How does an antibody grip a surface made mostly of loops, where acidic and basic side chains lie among exposed backbone groups and a few hydrophobic residues? That is the problem posed by this site on N(4)-acetylcytidine amidohydrolase from Vibrio cholerae. All structures and binding effects described here are computed predictions, not measurements.

The target sequence: MSISTQITFFEFLTPLVASGQKTITIRDKSESHYVPGTRVEVFTLETQRKVCEIDILAVEPLKFDEINEFHAEQEAIELPKLKALIQEIYPNIDELYVITYQLAK

The starting antibody Fv: VH: QVQLVQSGAEVKKPGASVKVSCKAFGYTFAEDDLHWVRQAPGQGLEWVGWIHIKLNVKNYAQKFQGRVTMTRDTSISTAYMELSRLRSDDTAVYYCAREDKDRRGLVIWGQGTMVTVSS VL: DIQMTQSPSSVSASVGDRVTIACRASESIEKYLNWYQQRPGKAPQLLIYAASTLESGVPSRFSGSGSGTDFTLTINSLQPEDFATYYCQQSYVTPWTFGGGTKLEIK

In silico complex, binder last:
């Protein structure tokens, strides 16, 4: 698979990314092709508007049942809401990936 | 081989609706988004809208709001564009096209579907 | 909506010539500018994305440049298969918008 250089978020999440409050995103395998040390452009999903750039720090596997308050803090989303959002996007998912990032300078 | 195959030409009267299909081959349908672009005879390209296949999120050009509906059926790797309340200036070739997310460009195009609206 | 203005609307040229096509955006689109080629009776094909990056399989005689609002497509040493219509298109924000096209005709 090719290295991804762009990433989208739901529009309501993009202020959290742009402020640096949201420092991880949890994705399925099909959206996990990011390489640590690379710069990625952030767009809104709904309108495809560029928001900011982030530097990828890590990409690590995560089981749905292992999602905890630490992940919720890094997502800047309450744990129940985080798990509900993931299940809405990826019904019946077990294996996920945590993509850790920081705002690019 | 990656390709998009569209339904056949349509002839419609003003006020009718048309639904064009676009079937994907050779890639994971939900991996990339689909766009619809039209071209009136002898004219340029006009973006109609877009559908995020995985999440079923849509965005339409303002002039088509309220008249166009984009849908997909992932079980058969097929996207659809329905345009209602047709008028003569909707006569065009309608293309579906696959976006490559990292290019932000339309890399694979269907063969086009001619829609003719005449009284 | 971001308006894309192409010039010229048509150009006549000979095999071997250099041709430059201009595209202007109504506001900055950074580098998010694509070029497409459309031969008569065919669907468009992506030539250049991100203003200057050639799509795979596109001959090196094609080049793109620019950022912000002003962009150019250059075709060096025209070949017979290059006589087509060329479109610029911004992918900066929806709705995606195309330029009016430039028809390149054999002189």

Numbering is sequential along each chain. Antibody residues carry the prefix VH or VL; all others are the target's. Each trial is compared with the template, the best design so far.

What affinity change is expected for VL W96T? None to speak of, so the template stays. This CDR-L3 tryptophan only grazes target Q48, and threonine makes no lasting contact. The large ring appears to contribute little.

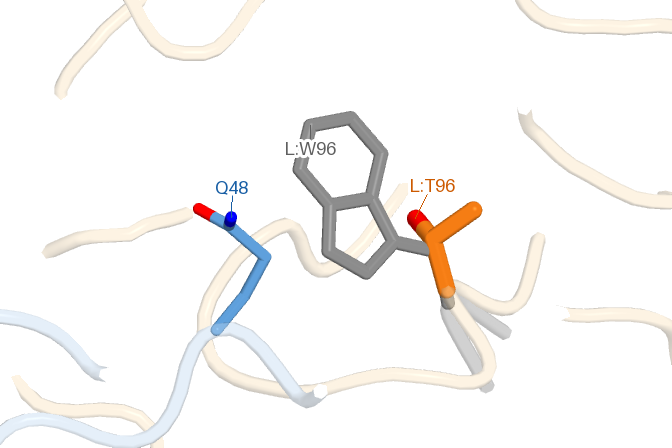
VL W96T near target Q48, with the old side chain gray, the new one orange and the target's residues blue. The close-ups each come from a single predicted structure, whose polar contacts are dashed; the description keeps to bonds found in a majority of the models.

Is weaker binding predicted with VL Y92E? No, comparable binding is expected, and the template stays. The CDR-L3 tyrosine brushes target Q48, R49 and K50, whereas glutamate forms a salt bridge with R49. Meanwhile, VL Y32 stops resting against K50. That loss, or the cost of stripping water from the charges, may cancel the gain.

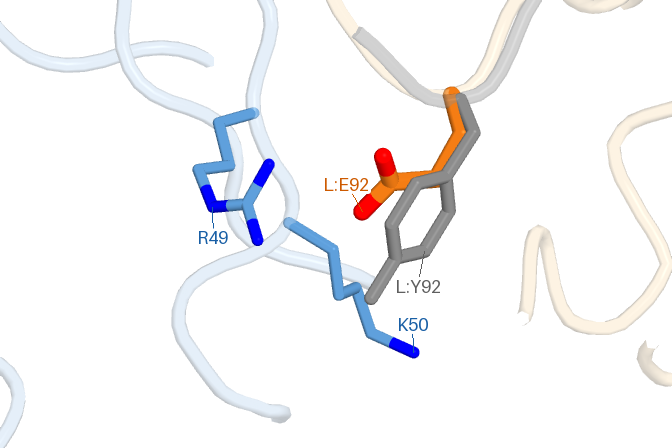
VL Y92E with target R49 and K50.

Is predicted binding worse or better with VH D102Y + VH R104S + VL T94L? Far worse, and the set is dropped. In the template's CDR-H3, VH D102 hydrogen-bonds to target T5 and Q6, while VH R104 lies against Q6 and F43 and hydrogen-bonds to Q48. In CDR-L3, VL T94 bonds to the backbone of T47. The variant cannot be placed reliably on the target, so its contacts are unknown, and no single mutation can be blamed.

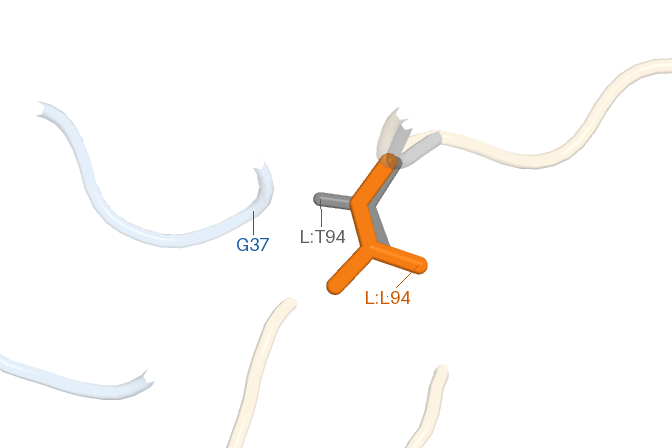
VL T94L with target G37, the old binder laid onto the new pose.

Should VH D102Y alone be a priority when choosing binders to make? There is no particular reason: predicted binding is about unchanged, and the template stays. Tyrosine gives up the bonds to target T5 and Q6, instead touching S2 and S4 and hydrogen-bonding to S4. In CDR-H2, VH K54 loses its salt bridge to target E31. The exchanges seem to balance, so this mutation by itself does not account for the previous result.

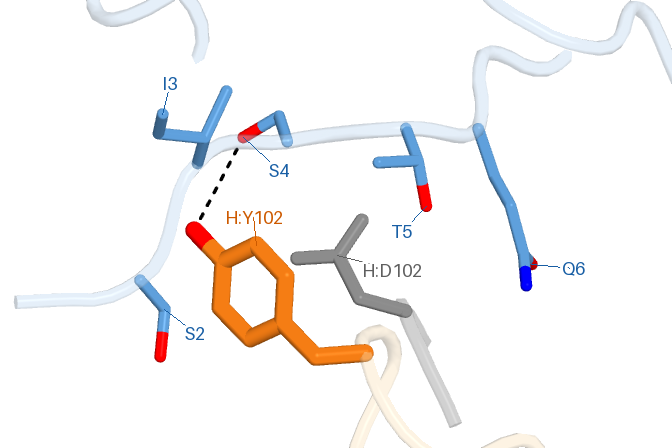
VH D102Y with target S2 through Q6.

What, in short, does VH T28I + VH D102N + VL Y92S do to binding? It greatly enhances predicted binding, and this variant becomes the template. VH position 28, in CDR-H1, has no stable target contact before or after, and VL S92 skims target Q48 to K50 as tyrosine did.

VH N102 keeps aspartate's hydrogen bonds, adds others to T5 and the backbone of I3, and rests against S4. An amide can donate hydrogen bonds as well as accept them, which plausibly suits this stretch of exposed backbone. Still, the mutations arrive together, so the credit cannot be assigned.

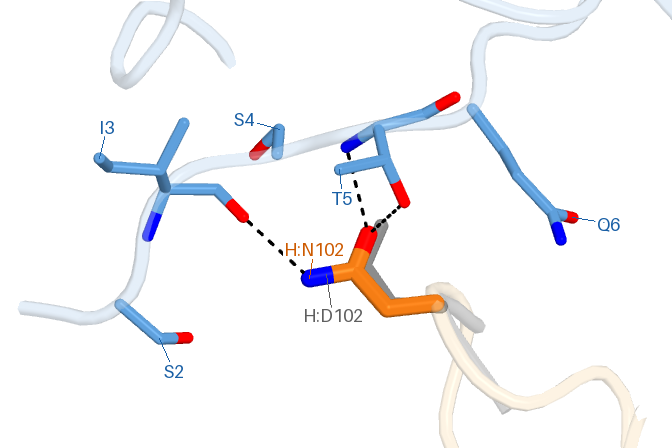
VH D102N with target S2 through Q6.

Does binding get worse or better with VH V57W? Worse, the prediction says, so valine stays. In CDR-H2, valine sits against target L45 and E46. Tryptophan keeps both and reaches F10, while VH L55 trades F10 for L45 and VH E31 loses target S30. The bulky ring may unsettle its neighbours, though the contacts give no clear cause.

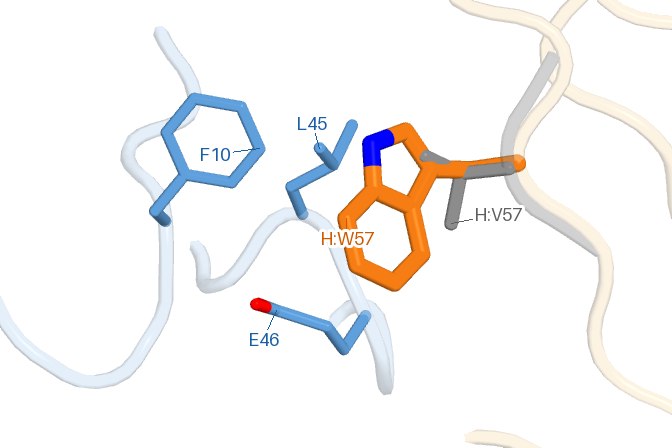
VH V57W with target F10, L45 and E46.

What is the expected affinity change for VH E31I? Essentially none, and the template stays. The CDR-H1 glutamate touches target S30, whereas isoleucine touches M1. VH W50 loses contact with L45, and VH L55 with F10. Neither side chain seems to offer an advantage here.

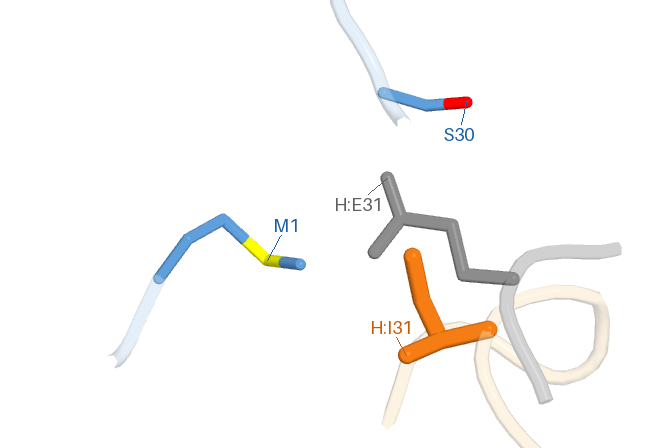
VH E31I with target M1 and S30.

Is the VL V93Y variant expected to bind less well than the template? No, slightly better binding is predicted, and the mutation is carried forward. This CDR-L3 valine contacts target T47 and R49, while tyrosine contacts only R49. An aromatic ring offers a broad face to arginine, which may just outweigh the lost contact.

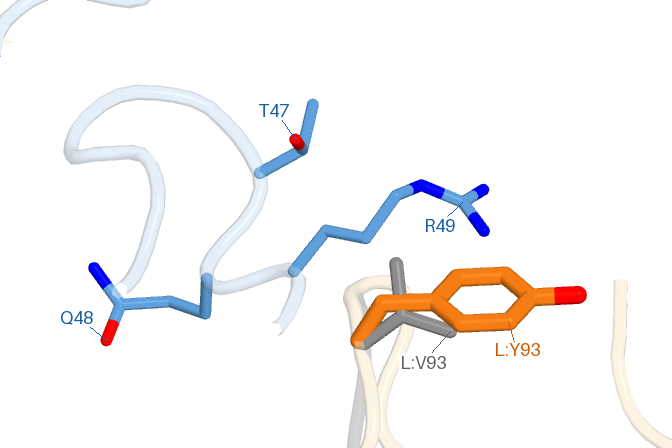
VL V93Y with target T47, Q48 and R49.

With VL Y93 in place, is modelled binding worse or better with VH V57W? Neither; it is about unchanged, and valine stays. This time tryptophan touches only target E46, giving up L45, and VH N59 loses its hydrogen bond to the E46 backbone. VH N102 gains contact with S4 and T5. These shifts do not clearly explain why the earlier penalty disappears, but tryptophan helps on neither template.

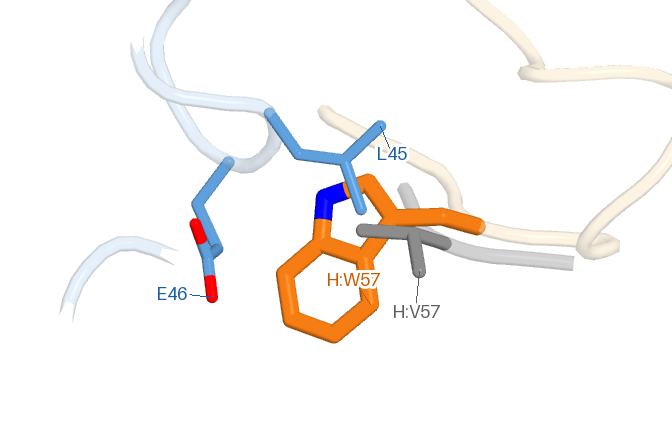
VH V57W with target L45 and E46.

Does VL Y93I deserve priority among binders to make? No; predicted binding falls slightly, so tyrosine stays. Isoleucine keeps the contact with target R49 and restores the one with T47, much like the original valine. Both branched aliphatic residues trail tyrosine, suggesting a modest preference for a ring beside R49.

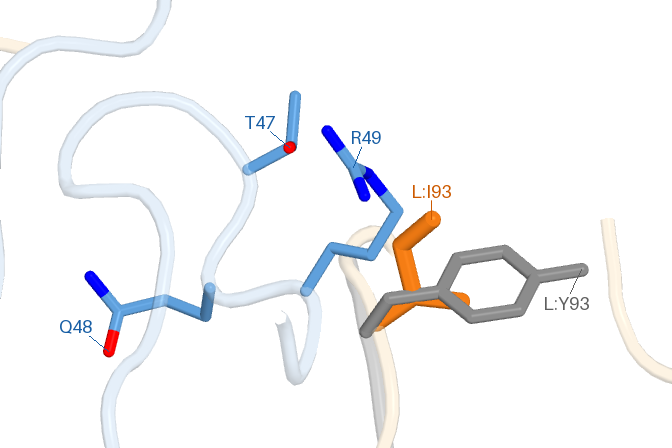
VL Y93I with target T47, Q48 and R49.

What is the binding consequence of VH N102Y? Reduced binding is predicted, and asparagine stays. The hydrogen bonds to target I3, T5 and Q6 give way to contact and hydrogen bonding with S4 alone, and VH K54 again loses its salt bridge to target E31. Tyrosine roughly matches aspartate on the earlier template but trails asparagine here. This suggests that the amide's fit matters, beyond simply being uncharged.

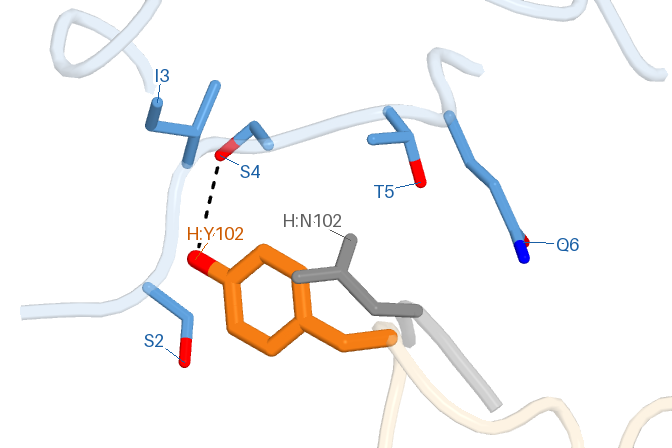
VH N102Y with target S2 through Q6.

Is binding likely to get worse or better with VH N102D + VL S92D + VL Y93I? Far worse, by prediction, and the template stays. Aspartate at VH 102 keeps bonds to target T5 and Q6 but loses the backbone of I3, consistent with losing a donor. VL D92, like serine, only grazes Q48 to K50, and VL I93 touches T47 as well as R49. The salt bridge from VH K54 to target E31 also goes. VL Y93I alone costs little, so the aspartates or the combination probably explain the rest.

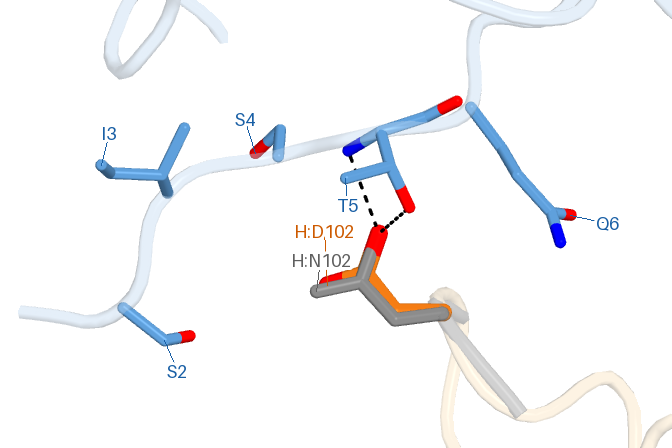
VH N102D with target S2 through Q6.

What affinity change is expected for VL Y32E? A large decrease, so tyrosine stays. This CDR-L1 residue hydrogen-bonds to target E41 and K50 and lies against E41 and F43. With glutamate, no dependable binding arrangement emerges. Removing the ring from F43 while bringing a negative charge near E41 is a likely cause.

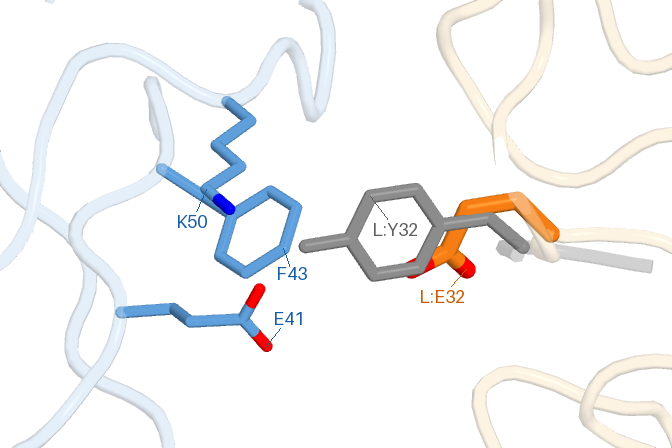
VL Y32E with target E41, F43 and K50.

Is weaker binding expected with VL T94F? No, better binding is predicted, and this variant becomes the template. Phenylalanine gives up threonine's side-chain hydrogen bond to the backbone of target T47, but keeps the backbone-to-backbone bond and the contacts with T47 and Q48. VH R104 gains a hydrogen bond to Q48, while VH V57 loses L45. The ring may cover this loop well enough to repay the lost hydroxyl. Leucine appears here only alongside other mutations, so its result does not rule out a hydrophobic side chain.

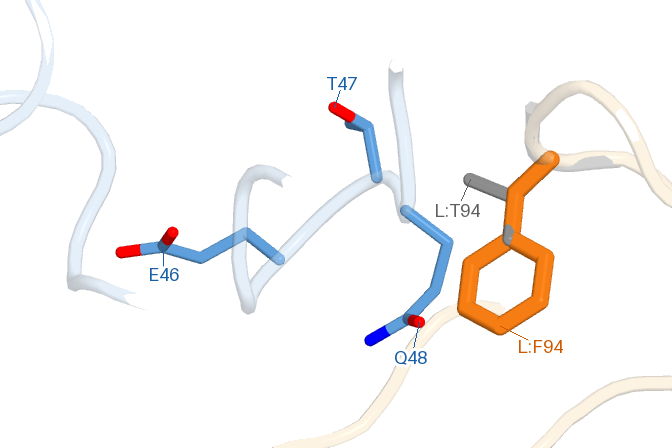
VL T94F with target E46, T47 and Q48.

The best design overall carries VH T28I + VH D102N + VL Y92S + VL V93Y + VL T94F. It is predicted to bind far better than the start, with a confidently modelled interface.

Its sequence: VH: QVQLVQSGAEVKKPGASVKVSCKAFGYIFAEDDLHWVRQAPGQGLEWVGWIHIKLNVKNYAQKFQGRVTMTRDTSISTAYMELSRLRSDDTAVYYCAREDKNRRGLVIWGQGTMVTVSS VL: DIQMTQSPSSVSASVGDRVTIACRASESIEKYLNWYQQRPGKAPQLLIYAASTLESGVPSRFSGSGSGTDFTLTINSLQPEDFATYYCQQSSYFPWTFGGGTKLEIK

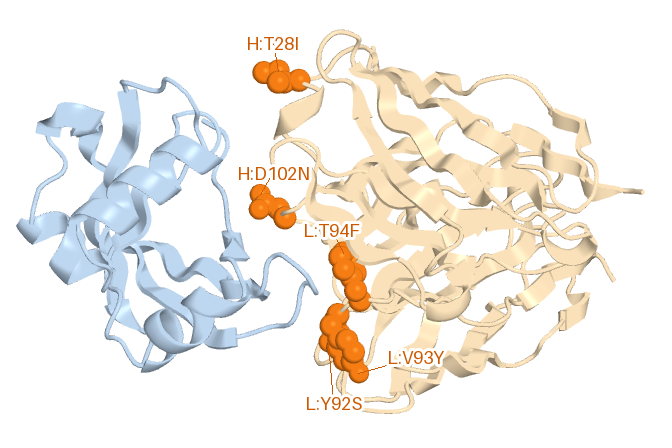
The whole final complex, with the target pale blue, the binder pale orange and side chains that differ from the start as orange spheres.

What does this target want from a binder? Along target I3 to Q6, the predictions favor asparagine at VH 102, a compact hydrogen-bond donor and acceptor. They favor aromatic rings on VL: tyrosine at VL 32 against E41, F43 and K50, phenylalanine at VL 94 against T47 and Q48, and, more mildly, tyrosine at VL 93 beside R49.

Other modelled contacts support the interface, though no trial isolates them. VH W50, VH H52 and VH L55 gather around hydrophobic L45, and VH R104 spans Q6, F43 and Q48. Complementary charges pair VH K54 with target D28 and E31, VL E30 with target K50, and VL K31 with target E41.

The predictions argue against glutamate at VL 32, tryptophan at VH 57 and replacing VH N102, and they suggest caution with VH R104. The single mutations tried at VH 31, VL 92 and VL 96 change little, even when one adds a salt bridge.